The target is a salivary secreted peptide from Ditrysia, the group containing most moths and butterflies. The sequence used here may be one domain of the protein.

Target sequence: MRAFTVLLIACLLSACSAQSHDLSLGQLTYRDIVLYKINEYKYGFPFIVRTSEIEYPEPGQQNFAYISAIYVKDHYTDGNGGYPIVKSGGVGQKFVKLKLKSQRGHGFNFTVTIYGKY

The site spans a largely hydrophobic N-terminal helix, strands bearing both nonpolar side chains and lysines, and the neighboring loops. The binder is an 82-residue minibinder of two helices joined by a loop.

Starting binder sequence: NEELMRKISLAITSILLIKHIYKFFAGVDNAKGYKEEFDKDKDKYSEENKEKFYKMYNKMKLNIKIELIKTIITIILIAILL

Structure prediction before any mutation:
Amino acid sequence: MRAFTVLLIACLLSACSAQSHDLSLGQLTYRDIVLYKINEYKYGFPFIVRTSEIEYPEPGQQNFAYISAIYVKDHYTDGNGGYPIVKSGGVGQKFVKLKLKSQRGHGFNFTVTIYGKY
Amino acid sequence: NEELMRKISLAITSILLIKHIYKFFAGVDNAKGYKEEFDKDKDKYSEENKEKFYKMYNKMKLNIKIELIKTIITIILIAILL
Repeated sequence: MRAFTVLLIACLLSACSAQSHDLSLGQLTYRDIVLYKINEYKYGFPFIVRTSEIEYPEPGQQNFAYISAIYVKDHYTDGNGGYPIVKSGGVGQKFVKLKLKSQRGHGFNFTVTIYGKY
Repeated sequence: NEELMRKISLAITSILLIKHIYKFFAGVDNAKGYKEEFDKDKDKYSEENKEKFYKMYNKMKLNIKIELIKTIITIILIAILL
């Protein structure tokens, strides 16, 4: 009886999970369109940090729309998701560079959506 | 049966302790790396980008504290099982 109760408490404590690591920059305005949308996924490996870099517009391309909002959705809900970092540009500019960084030993699964209008 | 349950409970709780210790140190490593990445380009960031960074960074630090508390509580639970 007592051992089972202790095990239940230990499992409940461990199951108290953290939140998603979403990033929201700027605000959607009326009639903004999706300028860019990409899914970035990397599987995890023990002891390894995974990274992806996202550039909008892609190198060699041009964008004439100002960015109104950038949403990075973390599809992990258990606290094991990665962390998004804005490296340059962003809201109010025509470009952005993002870095997605995993926790050590984990991957990530993000959706990046960039809104704006011409 | 009771002794078996106690041994199973101790084994599982010990695995959970190792998990919490790992997540604590991984959390410290994650927060350090995140801050270092931010500091490389901090002169280029808008005030909104800085605000979002510190909001996330403070969340990371809170999660580290939570994992430490989980570790301490799990040690106590193991002591009860012994």

All structures and binding outcomes described here come from computation, and none is an experimental measurement. Each design is made from, and compared with, the best one so far, called the template. Mutations are always in the binder, and target residues are identified as such.

## Design 1: M60→V

When M60→V is modeled, the complex with the target is stabilized. Both methionine and valine at this second-helix position rest against target Y83, so the local contacts do not explain the gain. Elsewhere, binder Y45 gives up a hydrogen bond to the backbone of target V86 and gains contacts with target I85 and K87. This design becomes the template.

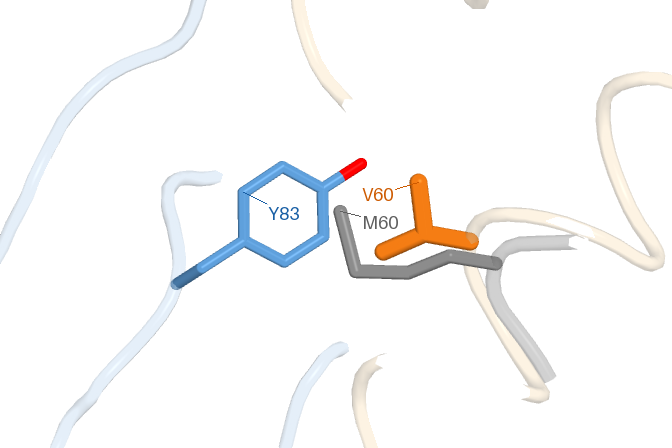
M60→V beside target Y83, with the old side chain in gray, the new one in orange and the target in blue. The close-ups each come from a single predicted structure, whose polar contacts are dashed; the discussion ignores those that don't recur across predictions.

## Design 2: D29→Y

With D29→Y in place, predicted binding is far weaker than for the template. The first-helix aspartate forms a salt bridge with target R104, whereas tyrosine offers packing and a hydrogen bond. Binder E37 also loses contacts with target I85, K87 and K99 while gaining a salt bridge to target K101. The bulky ring may disturb how this helix sits, and the mutation is dropped.

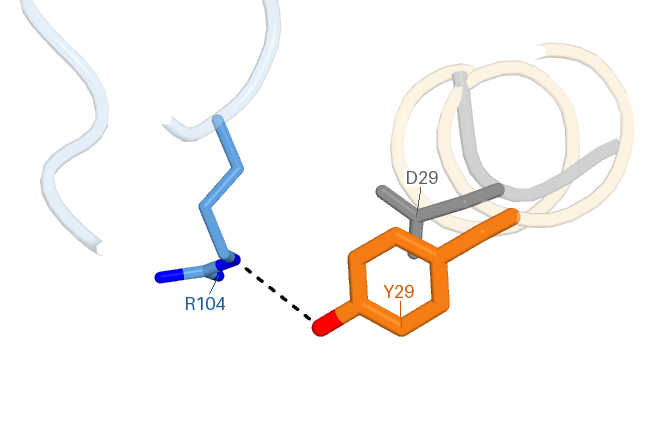
D29→Y beside target R104.

## Design 3: D41→Q

D41→Q reduces predicted target engagement relative to the template. Glutamine, late in the first helix, still touches target K87 but cannot form the aspartate's salt bridge. Binder Y45 also loses its hydrogen bond to that lysine and its contact with target I85, so the cost may reflect this wider loosening rather than charge alone. The template keeps D41.

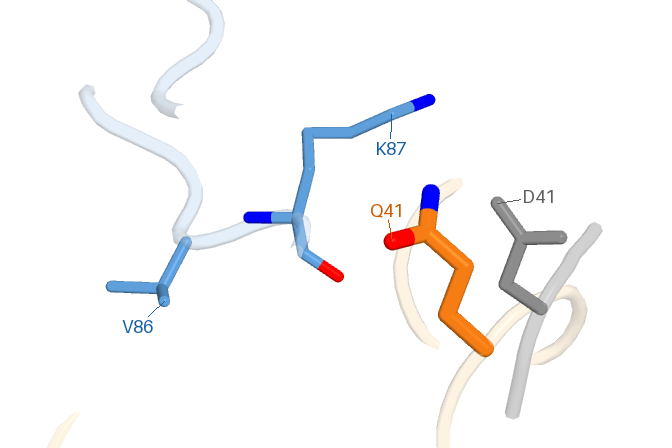
D41→Q with target V86 and K87.

## Design 4: L16→E

Modeling L16→E destabilizes the complex. Leucine in the first helix lies against A10, C11 and S14 of the target helix, and glutamate replaces that packing with a hydrogen bond to target S14. This probably compensates poorly for placing a charge on a mostly nonpolar surface. Leucine is retained.

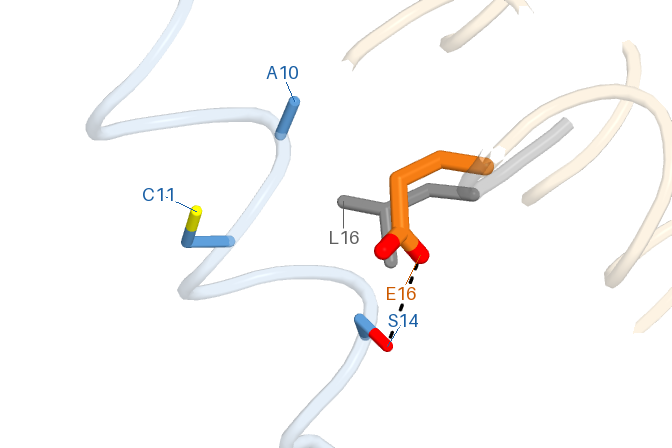
L16→E facing target A10, C11 and S14.

## Design 5: V60→L + K70→T + T74→V

With V60→L + K70→T + T74→V in the second helix, binding is predicted to be weaker than for the template. L60 maintains contact with target Y83. K70 lies along target L13 and hydrogen-bonds to the backbone of target C16, whereas the shorter threonine only grazes that leucine. V74 makes no lasting contact. Lost reach at position 70 is a plausible cause, though it is not isolated, and the set is discarded.

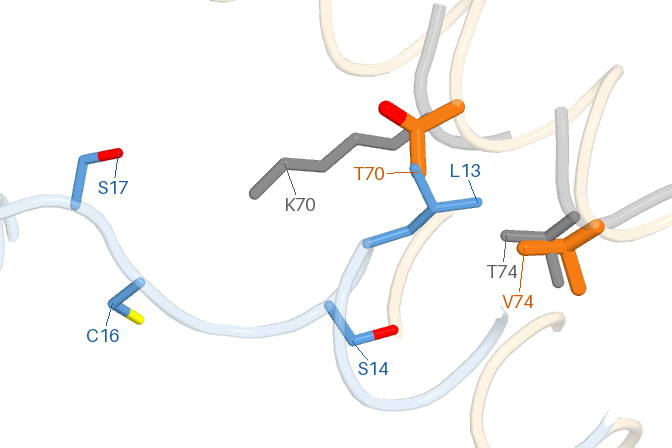
K70→T and T74→V near target L13, S14, C16 and S17.

## Design 6: N30→D + Y45→L + V60→M

The combination N30→D + Y45→L + V60→M improves computed target engagement. D30 loses a hydrogen bond to target Q103 but still rests against it and still bonds to the backbone of target R104, where a negative charge may suit the nearby arginine. In the loop, L45 touches only target V86, where tyrosine spans target I85 to K87. M60 restores the starting residue against target Y83, and binder Y22 gains contacts with target F47 and R104.

No single mutation can be credited, and all three pass into the new template.

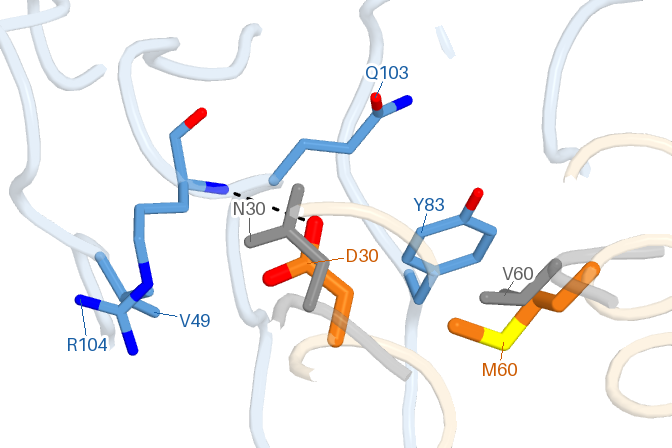
N30→D and V60→M with target V49, Y83, Q103 and R104.

## Design 7: S9→V + Y22→T + I80→E

When S9→V + Y22→T + I80→E is modeled, the stability of the complex is essentially unaffected. V9 trades a hydrogen bond to the backbone of target A3 for added packing against target V6. T22 loses the tyrosine's contacts with target F47 and R104, and E80 gives up only a glancing contact. These changes may be minor or may offset one another. The template is unchanged.

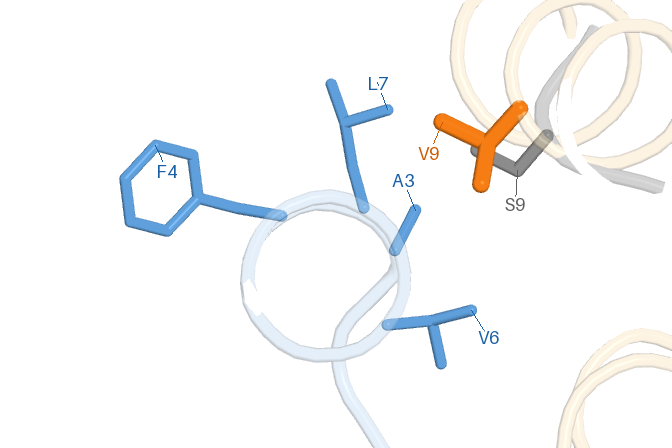
S9→V with target A3, F4, V6 and L7.

## Design 8: K19→R + E37→D + D41→N

With K19→R + E37→D + D41→N in the first helix, expected binding is about the same as for the template. R19 preserves the hydrogen bond to target S14. D37 pairs with target K99 and K101 instead of target K87 and K99, while N41 touches target K87 without a salt bridge. The cluster of lysines seems to offer an acidic residue alternative partners. None of the three is adopted.

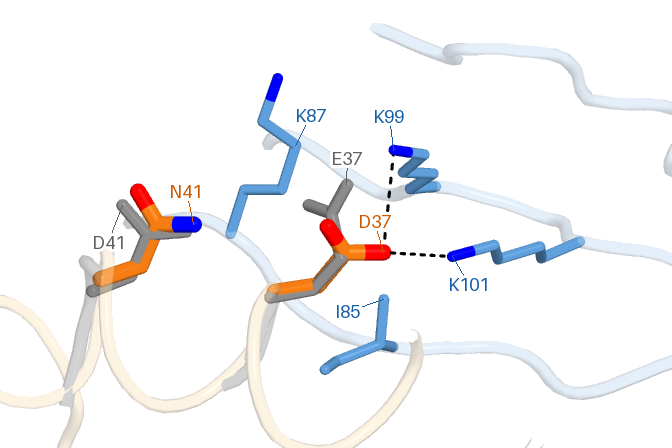
E37→D and D41→N with target I85, K87, K99 and K101.

## Design 9: S9→V

S9→V alone leaves predicted engagement comparable to that of the template. Valine, like serine, sits against target A3 and L7, but it has no hydroxyl to bond with the target backbone. That bond appears dispensable, perhaps because a small nonpolar residue suits this hydrophobic helix equally well. The template keeps S9.

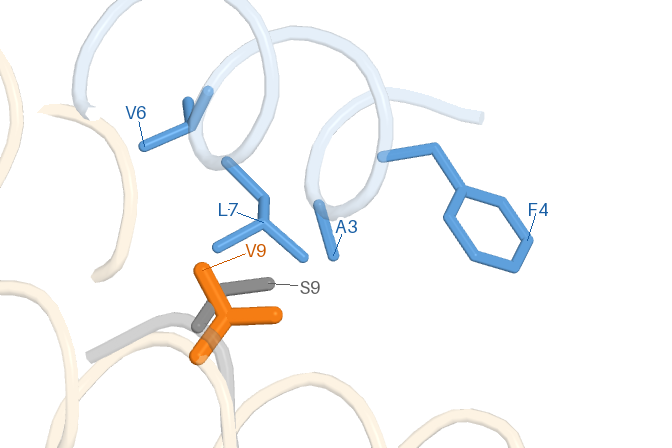
S9→V facing target A3, F4, V6 and L7.

## Design 10: N49→Y

Modeling N49→Y stabilizes the complex. Asparagine, early in the second helix, touches only target V86. Tyrosine reaches target L23, L25, I85 and V86 and hydrogen-bonds to the backbone of that valine. The ring probably fills a hydrophobic patch spanning two strands, while its hydroxyl satisfies a backbone polar group. This design becomes the template.

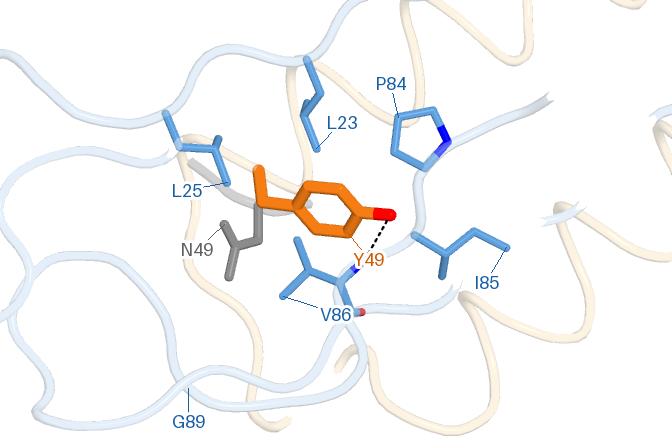
N49→Y among target L23, L25, P84, I85, V86 and G89.

## Design 11: D41→N

With D41→N in place, predicted binding is about as strong as for the template. Asparagine stays against target K87, although the salt bridges to that lysine from binder positions 41 and 37 both disappear. A charge at 41 therefore seems unnecessary here, and the poorer result with glutamine may reflect its extra length or the different template. D41 is retained.

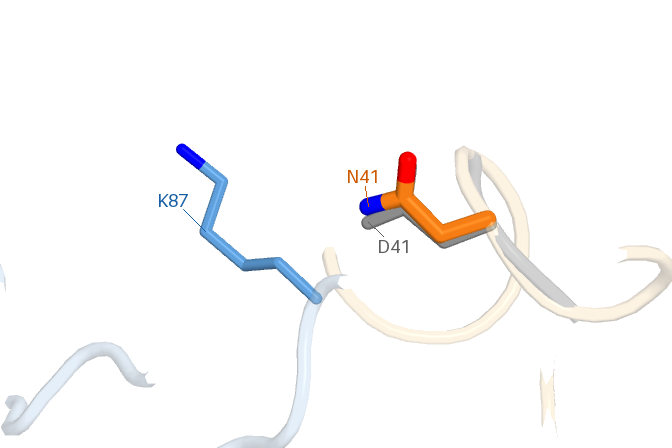
D41→N beside target K87.

## Design 12: R6→Y + Y49→H + L77→V

Together, R6→Y + Y49→H + L77→V reduce computed target engagement. Y6 settles against target A3, which arginine only brushes. However, H49 retains just target V86 from the tyrosine's patch, and V77 keeps target V6 while losing target I9 and A10. Reduced hydrophobic coverage at either position could account for the decline. The template stands.

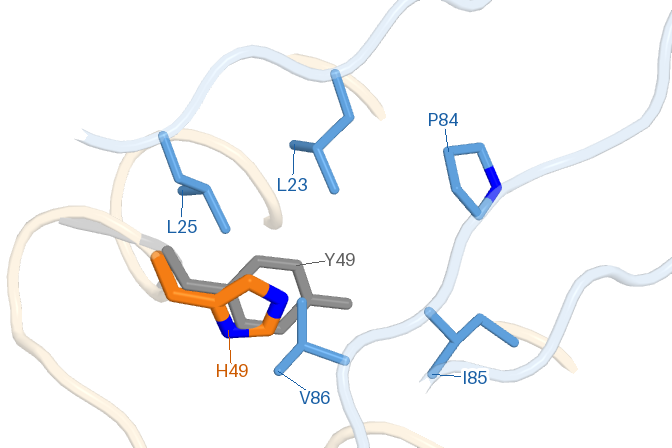
Y49→H with target L23, L25, P84, I85 and V86.

## Design 13: Y49→G + K52→S + I80→Y

When Y49→G + K52→S + I80→Y is modeled, the complex is strongly destabilized. Glycine all but vacates the hydrophobic patch and may also loosen the second helix. S52 loses the lysine's close contacts with target L23 and S24, including a hydrogen bond to the backbone, while position 80 remains peripheral. Shortening two neighbors on one helical face is the likely cause, though their shares cannot be separated. The set is discarded.

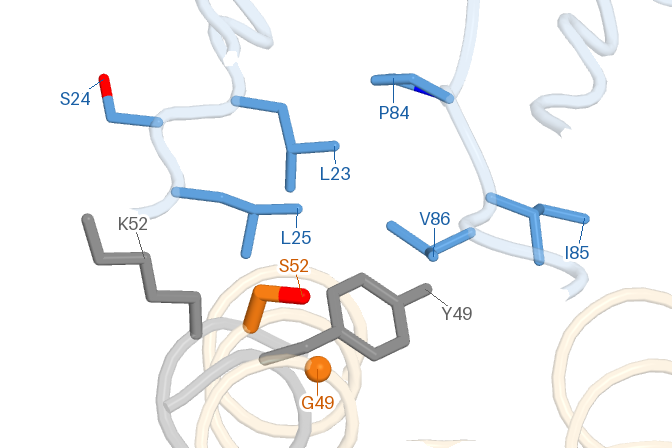
Y49→G and K52→S with target L23, S24, L25, P84, I85 and V86.

## Design 14: S9→V + Y22→I + K52→Y

With S9→V + Y22→I + K52→Y in place, binding is expected to roughly match that of the template. V9 contacts target A3, V6 and L7, and I22 loses the tyrosine's hold on target F47 and R104. Y52 keeps contact with target L23 and bonds to the backbone of target D22 instead of target S24, suggesting that another long side chain can stand in for lysine. The template is unchanged.

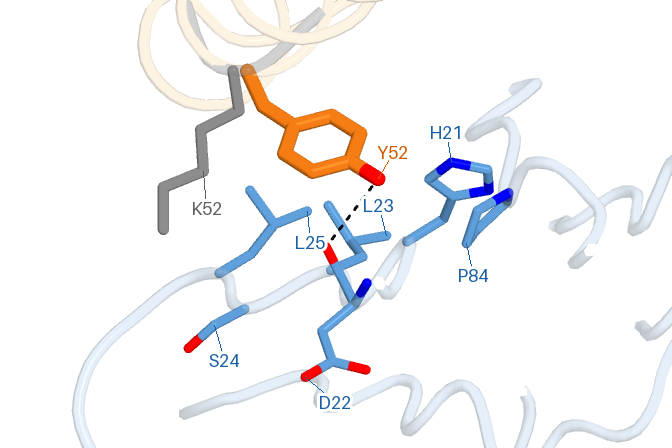
K52→Y with target H21, D22, L23, S24, L25 and P84.

## Design 15: K59→L

The predicted effect of K59→L on target engagement is negligible. Both side chains lie against target Q19 from the middle of the second helix, so this contact probably depends on the lysine's hydrocarbon stem more than its charge. K59 stays in the template.

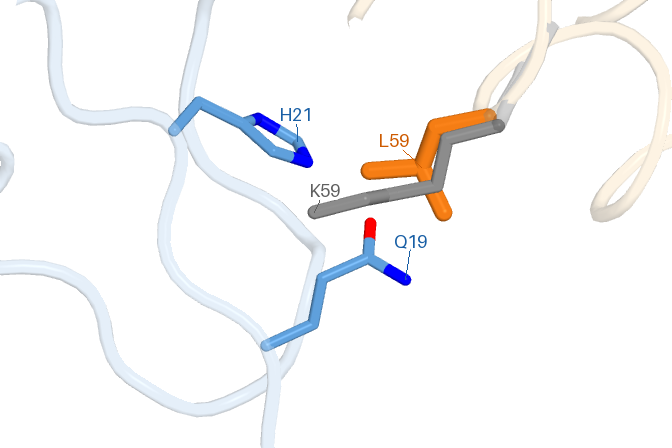
K59→L near target Q19 and H21.

## Design 16: E2→S + D29→A + D41→H

Modeling E2→S + D29→A + D41→H leaves the complex about as stable as with the template. Position 2 has no lasting target contact in either form. A29 loses the salt bridge to target R104, although binder A26 and D30 now pack against that arginine, and H41 touches target K87 without a salt bridge. This tolerance suggests that the penalty for D29→Y owes more to bulk than to lost charge. The mutations are not carried forward.

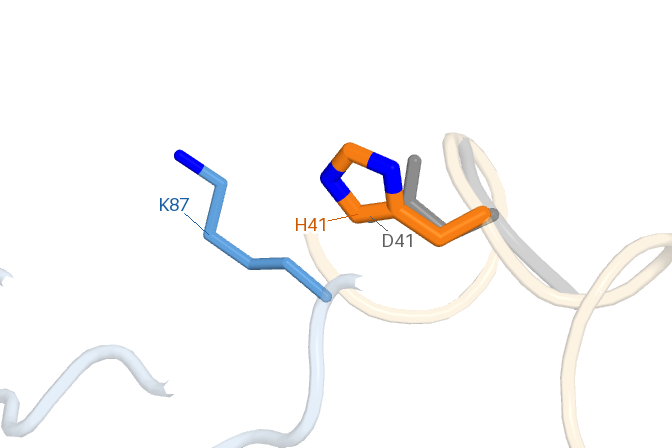
D41→H beside target K87.

## The preferred interface

The best design overall is design 10, which is predicted to bind far better than the starting sequence. It carries N30→D + Y45→L + N49→Y, with methionine restored at position 60.

Final binder sequence: NEELMRKISLAITSILLIKHIYKFFAGVDDAKGYKEEFDKDKDKLSEEYKEKFYKMYNKMKLNIKIELIKTIITIILIAILL

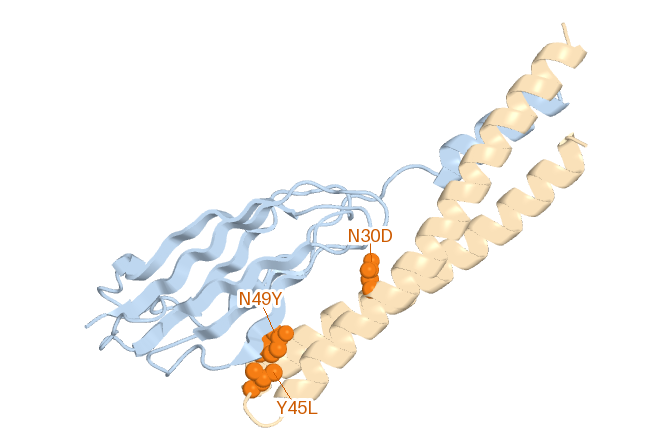
The whole final complex, with the target in pale blue, the binder in pale orange and the side chains that differ from the start as orange spheres.

The predictions favor a binder that covers two hydrophobic areas. On the strands, tyrosine at binder position 49 fits target L23, L25, I85 and V86 better than asparagine, and the designs carrying histidine or glycine there fare worse. A long neighbor at 52, lysine or tyrosine, reaches the adjacent target backbone. On the target helix, leucine is favored over glutamate at binder position 16, and K70 and L77 appear worth keeping, although they are shortened only alongside other mutations.

D30 and L45 are favored as part of a group. Methionine and valine at 60 both cover target Y83, with valine ahead in the only direct comparison. Acidic residues at 29, 37 and 41 complement the target's arginine and lysines, but several of their salt bridges can be lost at little predicted cost, and positions 9, 22 and 59 tolerate the replacements tried. The predictions argue against tyrosine at 29, glutamine at 41, a negative charge at 16, and trimming the side chains that cover either hydrophobic area.